Scientist: The target is a PilZ domain-containing protein from unclassified Candidatus Omnitrophota: MEERRKFVRLDTRLQMQCTVLPTGTTKATVSKDIGGGGICLFSDKPLTAGTRVQVAMKLPDKEQPVNFVGEVVGCDQYEVIGKAERQHSIEAGVRFVEISPQDRDAVMQYVILQMKSPGP

The starting nanobody, numbered sequentially like the target, is: QVQLQESGGGLVQAGGSLRLSCAASGRTSSLVAMGWFRQAPGKEREFVAAVYWLSKYTYYADSVKGRFTISRDNAKNTVFLQMNSLKPEDTAVYYCAGQTWNEELYNPENYDYWGKGTQVTVSS

Here is the predicted structure of the unmutated complex.
């Protein structure tokens, strides 16, 4: 559902490390989607809106990871179907707060190129 | 490639102060965090302090909180460790380290680049 027509989301699984600030707790995860103003990532715990995170994210055609500071804007929690033990899938929306111009350009170029190369 | 060079070590009396510097060169845009570790003879290398490159949040080992301050020079790729109220047990070789893929900051195995170290000796 698109409530903001200014932002297009690219459904993609990019490897990342997410560090919750200020505690410094770091977890490996993957993106769910990325767009011009932020990303959605999977989390193993709910993250409170307003929480700051430091993220390193791998782009397929970039040798070095991109780095940014983000802010959690919200979380959605879902139960994992078919598990004998109760499990949750948690998706956190993260807006970009601070990113170097070089890394911002790399993210935007990746999104634009994937959108101009329409998938199946 | 990132190269790290420490400076500022030396001999100081207990209660004194020293300021260590670590200059980073090369592809420094890949750095996520920089930290300081220290190693006394016969002991394992231990975490002292770290700072995230972009967010500038700082973290300290309990043994140095309130006495040491890590900071980053905004204009240069340099990180400082201001060491105040030094004690003989602070005597060690101090190493600057750089992390390019954010992992837990206290674990030396998570750092990709290391300086050669600078000796700090605190006399009683």
């Amino acid at each position: 559902m698109e409530e903001r027509r200014k932002f297009v989301r690219l459904d993609t699984r990019l490897q990342m490390q997410c560090t919750v600030l200020p505690t410094g707790t770091t977890k490996a995860t993957v993106s769910k989607d990325i767009g011009g103003g932020g990303i959605c990532l999977f989390s193993d715990k709910p993250l409170t809106a307003g929480t700051r995170v430091q993220v390193a994210m791998k782009l397929p055609d970039k040798e070095q990871p991109v780095n940014f500071v983000g802010e959690v804007v919200g979380c959605d929690q879902y139960e994992v179907i078919g598990k004998a033990e109760r499990q949750h899938s948690i998706e956190a929306g993260v807006r970009f707060v601070e990113i170097s111009p070089q890394d911002r350009d790399a993210v935007m170029q990746y999104v634009i190129l994937q959108m101009k190369s329409p998938g199946p | 490639q990132v190269q790290l060079q420490e400076s500022g070590g030396g001999l100081v009396q207990a209660g004194g102060s020293l300021r260590l510097s670590c200059a980073a060169s090369g592809r420094t845009s890949s750095l996520v965090a920089m930290g300081w570790f220290r190693q006394a003879p016969g002991k394992e290398r231990e975490f002292v302090a770290a700072v995230y490159w972009l967010s500038k949040y700082t973290y300290y080992a309990d043994s140095v909180k309130g006495r040491f301050t890590i900071s980053r020079d905004n204009a240069k790729n340099t990180v400082f460790l201001q060491m105040n109220s030094l004690k003989p047990e602070d005597t060690a070789v101090y190493y600057c380290a750089g992390q390019t893929w954010n992992e837990e900051l206290y674990n030396p195995e998570n750092y990709d680049y290391w300086g050669k170290g600078t000796q700090v000796t605190v006399s009683s």

Colleague: All structures and binding outcomes here are computed predictions, with no measurements behind them.

Scientist: The first candidate is V32T+Y52S. The binder's Val32, in CDR1, grazes target Gln54 and Asn67, while Tyr52, in CDR2, rests against target Thr19, Leu21 and Gln54. Is predicted binding lost?

Colleague: Yes, it declines sharply, and no reliable pose emerges. Serine probably cannot cover the surface the ring did, though threonine may contribute too.

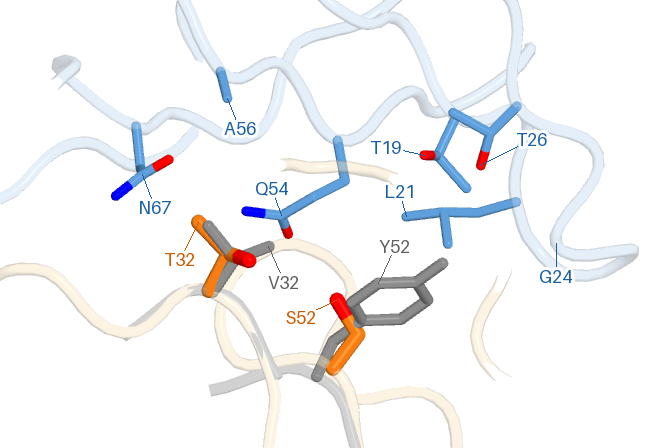
V32T+Y52S overlaid on the earlier pose near target Thr19, Leu21, Gln54 and Asn67, with old side chains gray, new ones orange and target residues blue. These views use one predicted model apiece and draw its polar contacts as dashes; a bond that most other predictions lack is treated as absent in the text.

Scientist: In S30F+N102Y, CDR1's Ser30 touches target Gln64, and CDR3's Asn102 hydrogen-bonds to target Gln17, Thr19 and the backbone at Gln54 and Ala56. Which way does predicted binding move?

Colleague: Steeply downward, with no dependable placement. A bulky ring may not fit the polar site Asn102 occupies, but Phe30 could also be responsible.

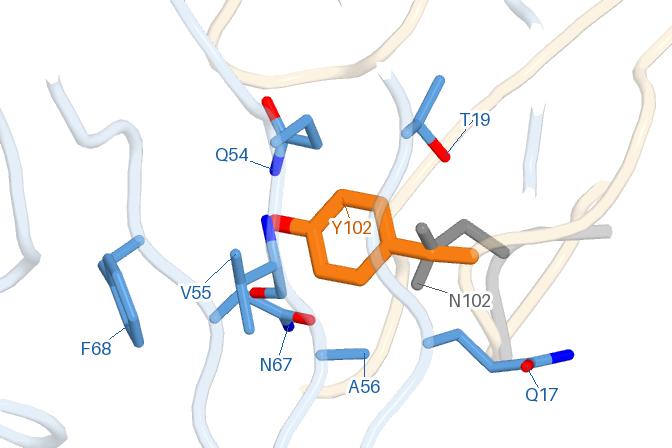
N102Y overlaid on the earlier pose, near target Gln17, Thr19, Gln54 and Ala56.

Scientist: Does L54V+W101I strengthen the modelled hold? Leu54, in CDR2, lies against target Asn67, Phe68, Val69 and Glu98. Trp101, in CDR3, covers target Met16, Gln17, Ala56, Met57, Lys58 and Pro65.

Colleague: No, predicted binding gets much weaker, and the pose is uncertain. Both substitutions shrink a nonpolar side chain, so either could leave a gap.

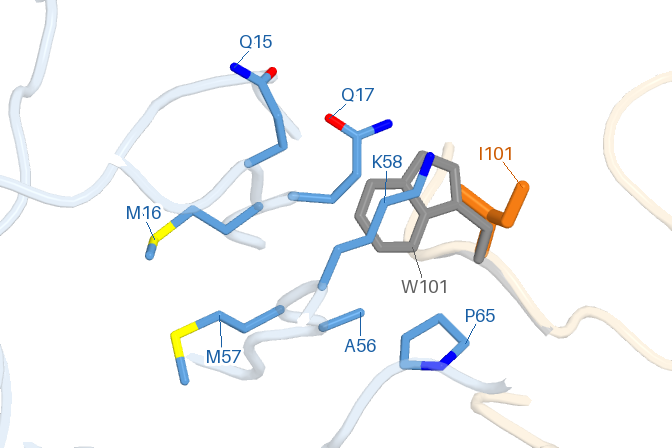
W101I overlaid on the earlier pose, near target Gln17, Ala56, Lys58 and Pro65.

Scientist: W101Y alone puts a different aromatic on that same patch. How is predicted binding affected?

Colleague: Very negatively, with no convincing pose. This substitution stands alone, so aromatic character is evidently insufficient. The patch probably needs the breadth of tryptophan's fused rings, which isoleucine also lacks.

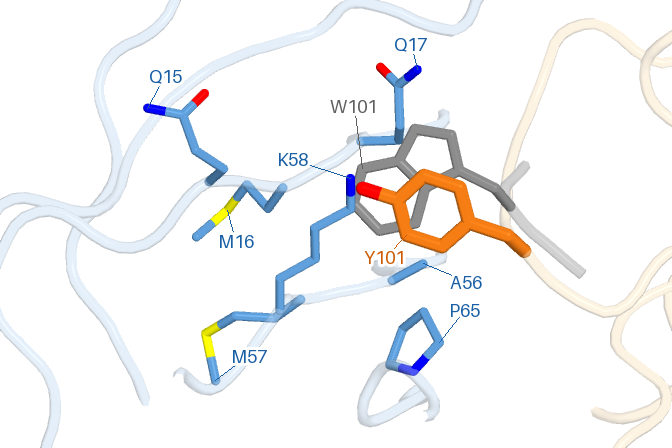
W101Y beside target Gln17, Ala56, Lys58 and Pro65.

Scientist: L54A+Y59F changes Leu54, on the target strands around Phe68, and CDR2's Tyr59, which touches target Pro22 and Gly24 and hydrogen-bonds to Pro22's backbone. Does it compromise predicted binding?

Colleague: Yes, severely, and the complex is poorly defined. Alanine offers less packing surface and phenylalanine lacks the hydroxyl, so either loss might explain it.

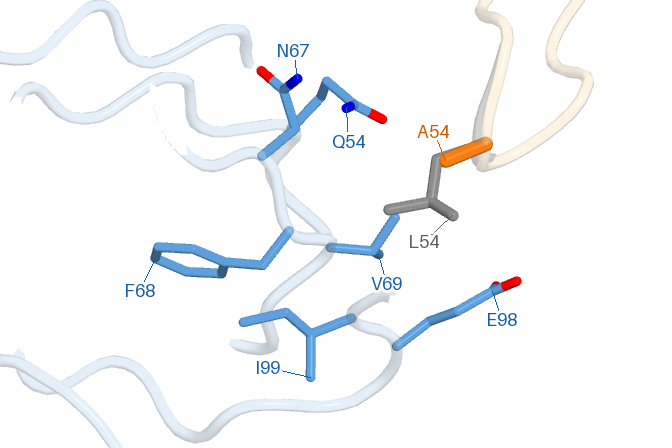
L54A overlaid on the earlier pose, near target Asn67, Phe68, Val69 and Glu98.

Scientist: L54G+T100E removes that leucine side chain altogether and changes CDR3's Thr100, which just brushes target Pro65. Is modelled binding lost?

Colleague: Yes, it falls a long way, without a trustworthy pose. Glycine likely gives up packing and loosens CDR2, although the added charge may also matter.

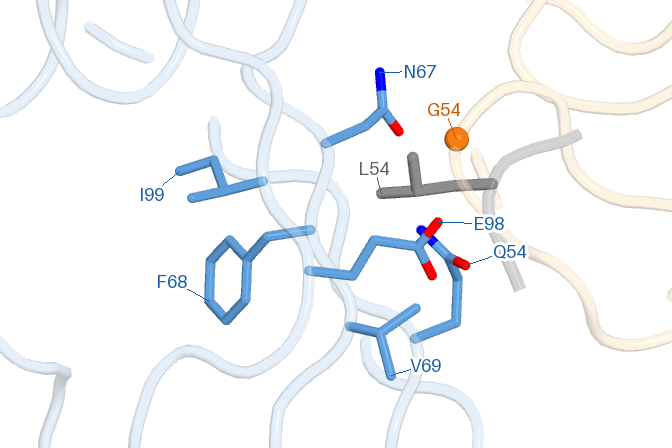
L54G beside target Asn67, Phe68, Val69 and Glu98.

Scientist: Next is R27L+E103H. Arg27, in CDR1, skims target Gln64, and Glu103, in CDR3, hydrogen-bonds to target Gln17. Which direction does predicted binding take?

Colleague: Upward, and this becomes the current lead. Leu27 settles against Gln64, and His103 keeps a hydrogen bond to Gln17. Meanwhile Leu54 loses target Glu98, and Asn102 loses its bonds to the target backbone at Gln17 and Ala56. The new packing may help, but these mixed changes don't clearly explain the gain.

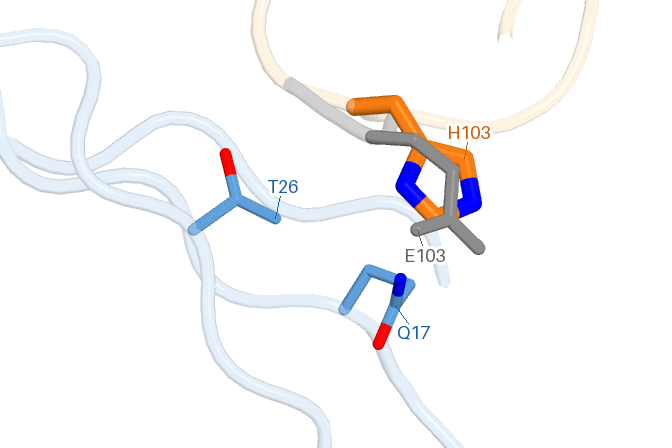
E103H beside target Gln17 and Thr26.

Scientist: On that lead, Y52K replaces the ring lying across target Thr19, Leu21 and Gln54. Does it strengthen the predicted grip?

Colleague: No, the grip is expected to be far weaker, with no settled pose. Lysine is long but flexible and charged. This partly nonpolar surface seems to want a broad, flat partner, consistent with the serine candidate.

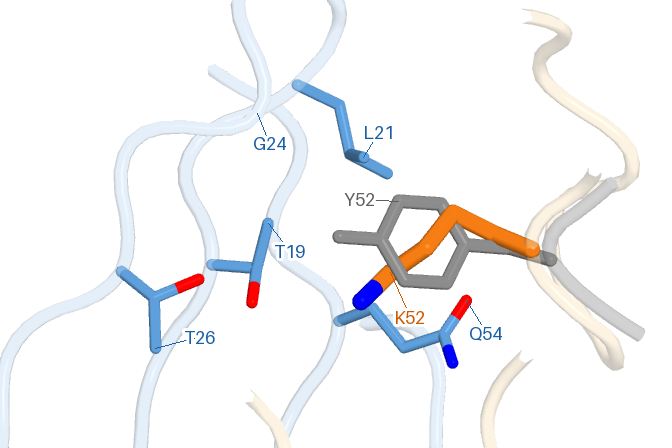
Y52K beside target Thr19, Leu21 and Gln54.

Scientist: For V32Q+Y59T, Val32 now leans on target Asn67, while Tyr59 still touches target Pro22 and bonds to its backbone. How is modelled binding affected?

Colleague: Negatively, and the placement is unreliable. Threonine has a hydroxyl but is probably too short to reach that backbone. Glutamine's share can't be separated out.

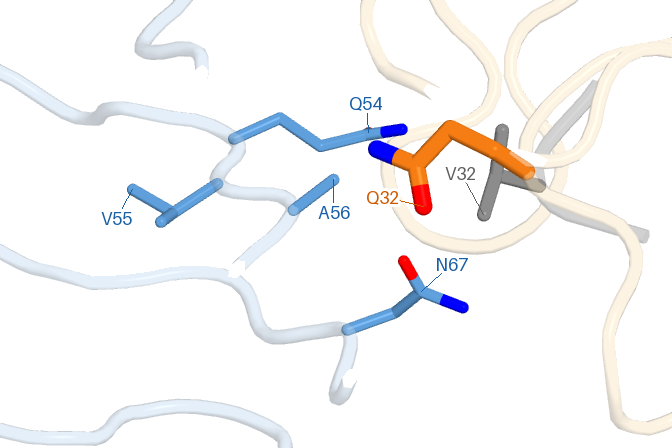
V32Q beside target Gln54, Ala56 and Asn67.

Scientist: In L54Y+Y57S, Leu54 contacts target Asn67 and Phe68, and CDR2's Tyr57 sits against the target loop at Leu21 and Pro22. Is predicted binding compromised relative to the current lead?

Colleague: Yes, heavily, with no credible pose. Aromatic rings pack well against proline, so serine plausibly sacrifices that fit. Tyrosine might also crowd the leucine's site.

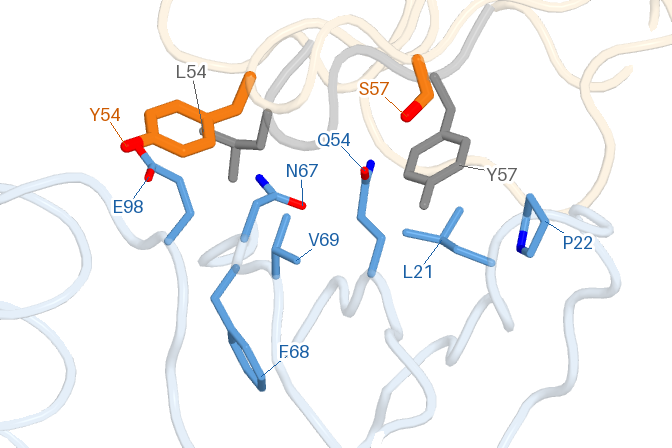
L54Y+Y57S overlaid on the earlier pose, near target Leu21, Pro22, Asn67 and Phe68.

Scientist: Y52H+E104H changes the tyrosine over target Thr19, Leu21 and Gln54, plus CDR3's Glu104, which hydrogen-bonds to the backbone of target Thr26. Is binding predicted to be lost?

Colleague: Yes, it drops sharply, and the pose is unresolved. A smaller, more polar ring may cover Leu21 poorly, and replacing Glu104 may break its backbone bond.

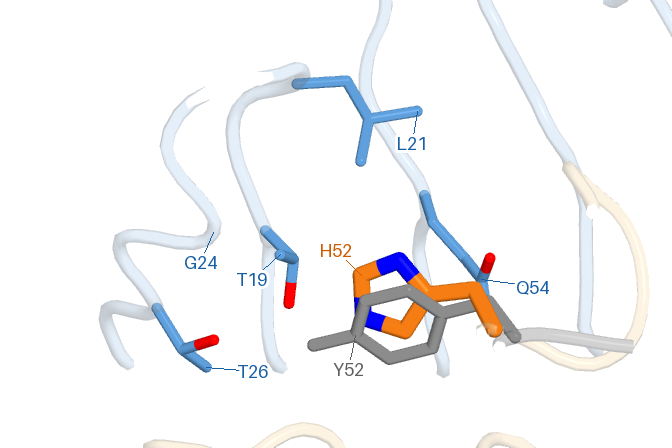
Y52H beside target Thr19, Leu21 and Gln54.

Scientist: Now Y57K+N102D. Tyr57 meets target Leu21 and Pro22, while Asn102 bonds to target Thr19 and Gln54 and touches Ala56. Where does predicted binding go?

Colleague: Far downward, with no firm placement. Aspartate keeps asparagine's shape but cannot donate a side-chain hydrogen bond to a backbone carbonyl. Lysine also removes the ring from Pro22, so the cause remains ambiguous.

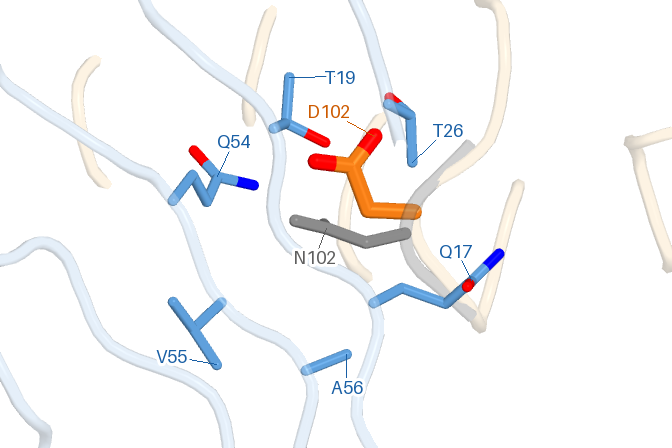
N102D overlaid on the earlier pose, near target Thr19, Gln54 and Ala56.

Scientist: L54F+Y59G alters the leucine against target Asn67 and Phe68 and the tyrosine bonded to target Pro22. Does it strengthen the computed hold?

Colleague: No, the computed hold is much weaker and the pose doubtful. Glycine cannot replace tyrosine's packing or hydroxyl, and phenylalanine may be too bulky. Neither smaller nor larger replacements for Leu54 have helped, though each came with another substitution.

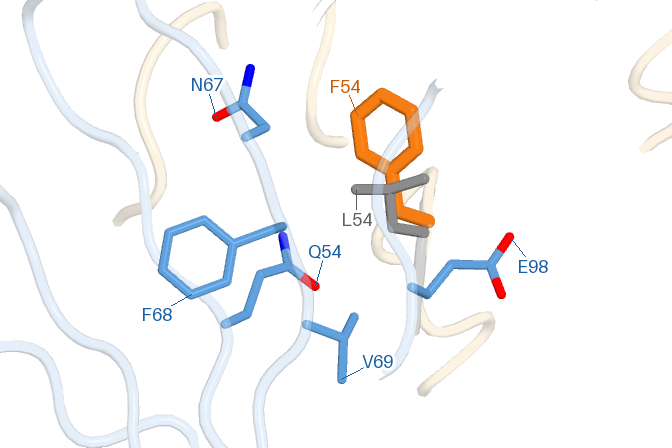
L54F overlaid on the earlier pose, near target Asn67, Phe68 and Val69.

Scientist: N107P changes a CDR3 asparagine that has no steady target contact. How is predicted binding affected?

Colleague: Positively, and it joins R27L+E103H in the current lead. Pro107 makes no lasting contact either, so contacts don't explain the gain. Proline restricts the backbone and might help hold CDR3 in a suitable shape.

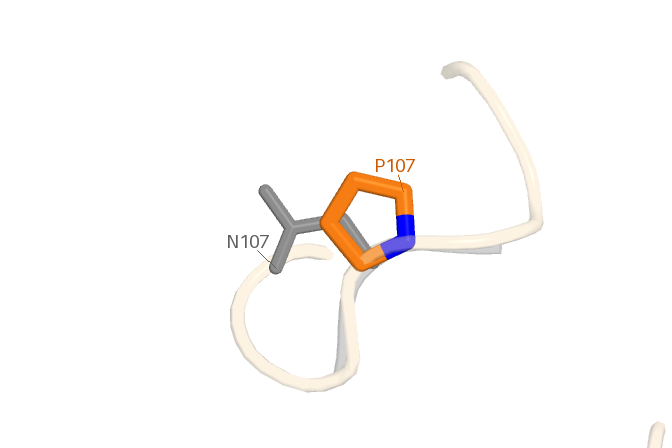
N107P, with no target residue close enough to be drawn.

Scientist: V32H alone replaces the valine resting on target Asn67. Does it compromise modelled binding against this lead?

Colleague: Yes, it does. His32 hydrogen-bonds to target Gln54 and Asn67 and packs against Gln54. Binder Ser30 gains a bond to Asn67, and Asn102 gains contact with target Gln17. But Asn102 loses a bond to Gln54 and its contact with target Ala56, while Glu104 lets go of target Thr26. The larger side chain seems to gain local bonds at CDR3's expense.

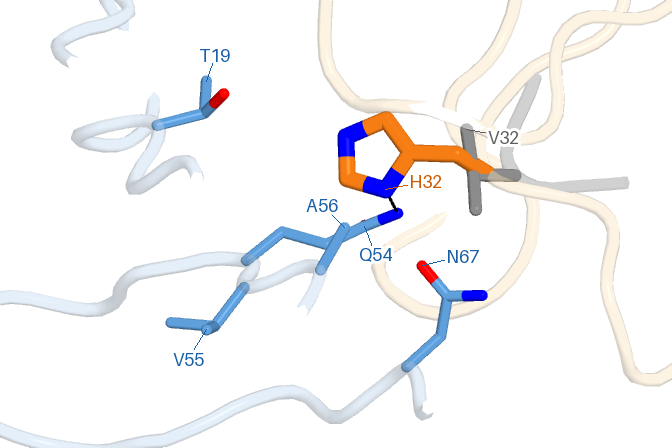
V32H beside target Gln54, Ala56 and Asn67.

Scientist: Consider N102Q+H103D. Asn102 bonds through its backbone to target Gln17, also bonds to Thr19 and Gln54, and packs against Gln54 and Ala56. His103 now only grazes target Gln17, Thr19 and Thr26. Is predicted binding lost?

Colleague: No, there's a large predicted gain, making this the current lead. Gln102 keeps the same contacts, and Asp103 lightly touches Gln17 and Thr26. Tyr59 picks up target Thr23, while Leu27 leaves target Gln64. Such modest changes don't explain the size of the gain. The longer amide may bond with better geometry, but Asp103 could matter as much.

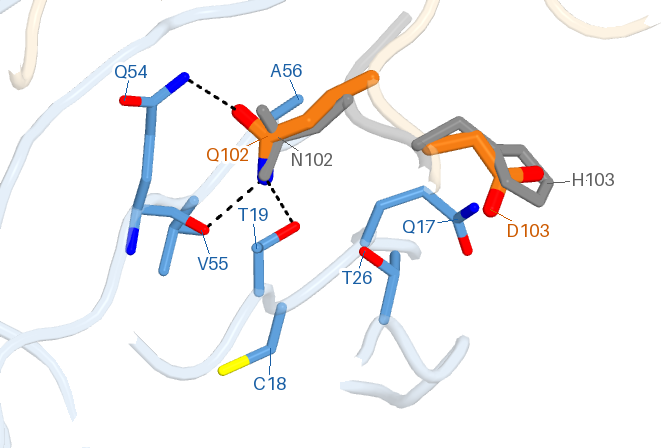
N102Q+H103D beside target Gln17, Thr19, Thr26, Gln54 and Ala56.

Scientist: Q102N+E104D shortens that glutamine, set among target Gln17, Thr19, Gln54 and Ala56. It also shortens Glu104, which lies against target Thr25 and Thr26 and bonds to Thr26's backbone. Which way does predicted binding move?

Colleague: Sharply downward. Asn102 keeps the hydrogen bonds but stops packing against Gln54. Asp104 merely brushes target Gly24 and Thr26, without the backbone bond, and CDR2's Ser55 loses its backbone bond to Gln54. Reach probably matters, though the two substitutions can't be disentangled.

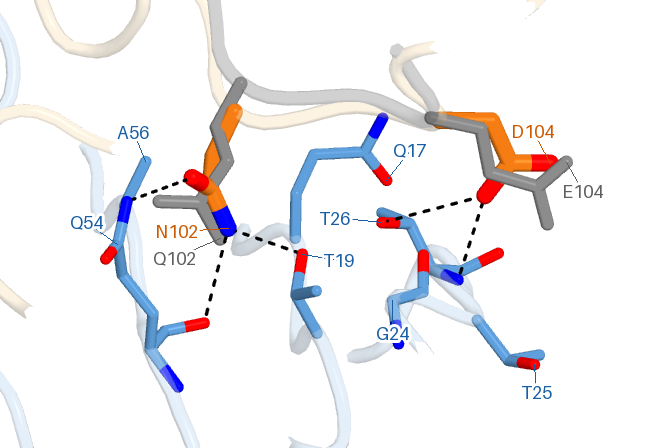
Q102N+E104D beside target Gln17, Thr19, Thr25, Thr26 and Gln54.

Scientist: Which design is best overall?

Colleague: The one carrying R27L+N102Q+E103D+N107P relative to the start. It has far better predicted binding and a confidently modelled interface: QVQLQESGGGLVQAGGSLRLSCAASGLTSSLVAMGWFRQAPGKEREFVAAVYWLSKYTYYADSVKGRFTISRDNAKNTVFLQMNSLKPEDTAVYYCAGQTWQDELYPPENYDYWGKGTQVTVSS

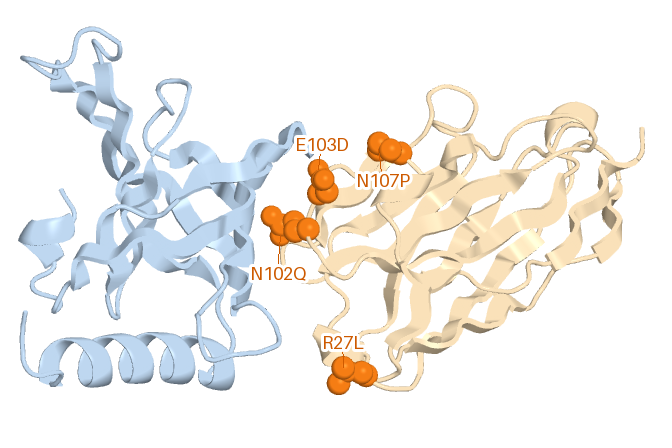
The whole final complex, with the target pale blue, the binder pale orange and side chains that differ from the start as orange spheres.

Scientist: So what does this target want from a binder?

Colleague: The predictions favor an interface carried by CDR2 and CDR3. The clearest preferences are Trp101, spread over target Gln17, Ala56, Lys58 and Pro65, and Tyr52, over target Thr19, Leu21 and Gln54. Paired substitutions suggest keeping a medium-sized aliphatic, Leu54, against target Phe68 and Val69, and keeping Tyr57 and Tyr59 along the target's Pro22 loop.

For polar contacts, they favor a neutral amide at binder position 102, bonding to target Thr19 and Gln54, ideally glutamine paired with Asp103. Glu104 supplies the reach to target Thr26's backbone, and Ser55, never varied, bonds to target Gln54. Away from the interface, they favor proline at binder position 107.

They argue against shrinking the large aromatics, putting lysine at binder position 52, or enlarging Val32 to gain hydrogen bonds that may unsettle CDR3.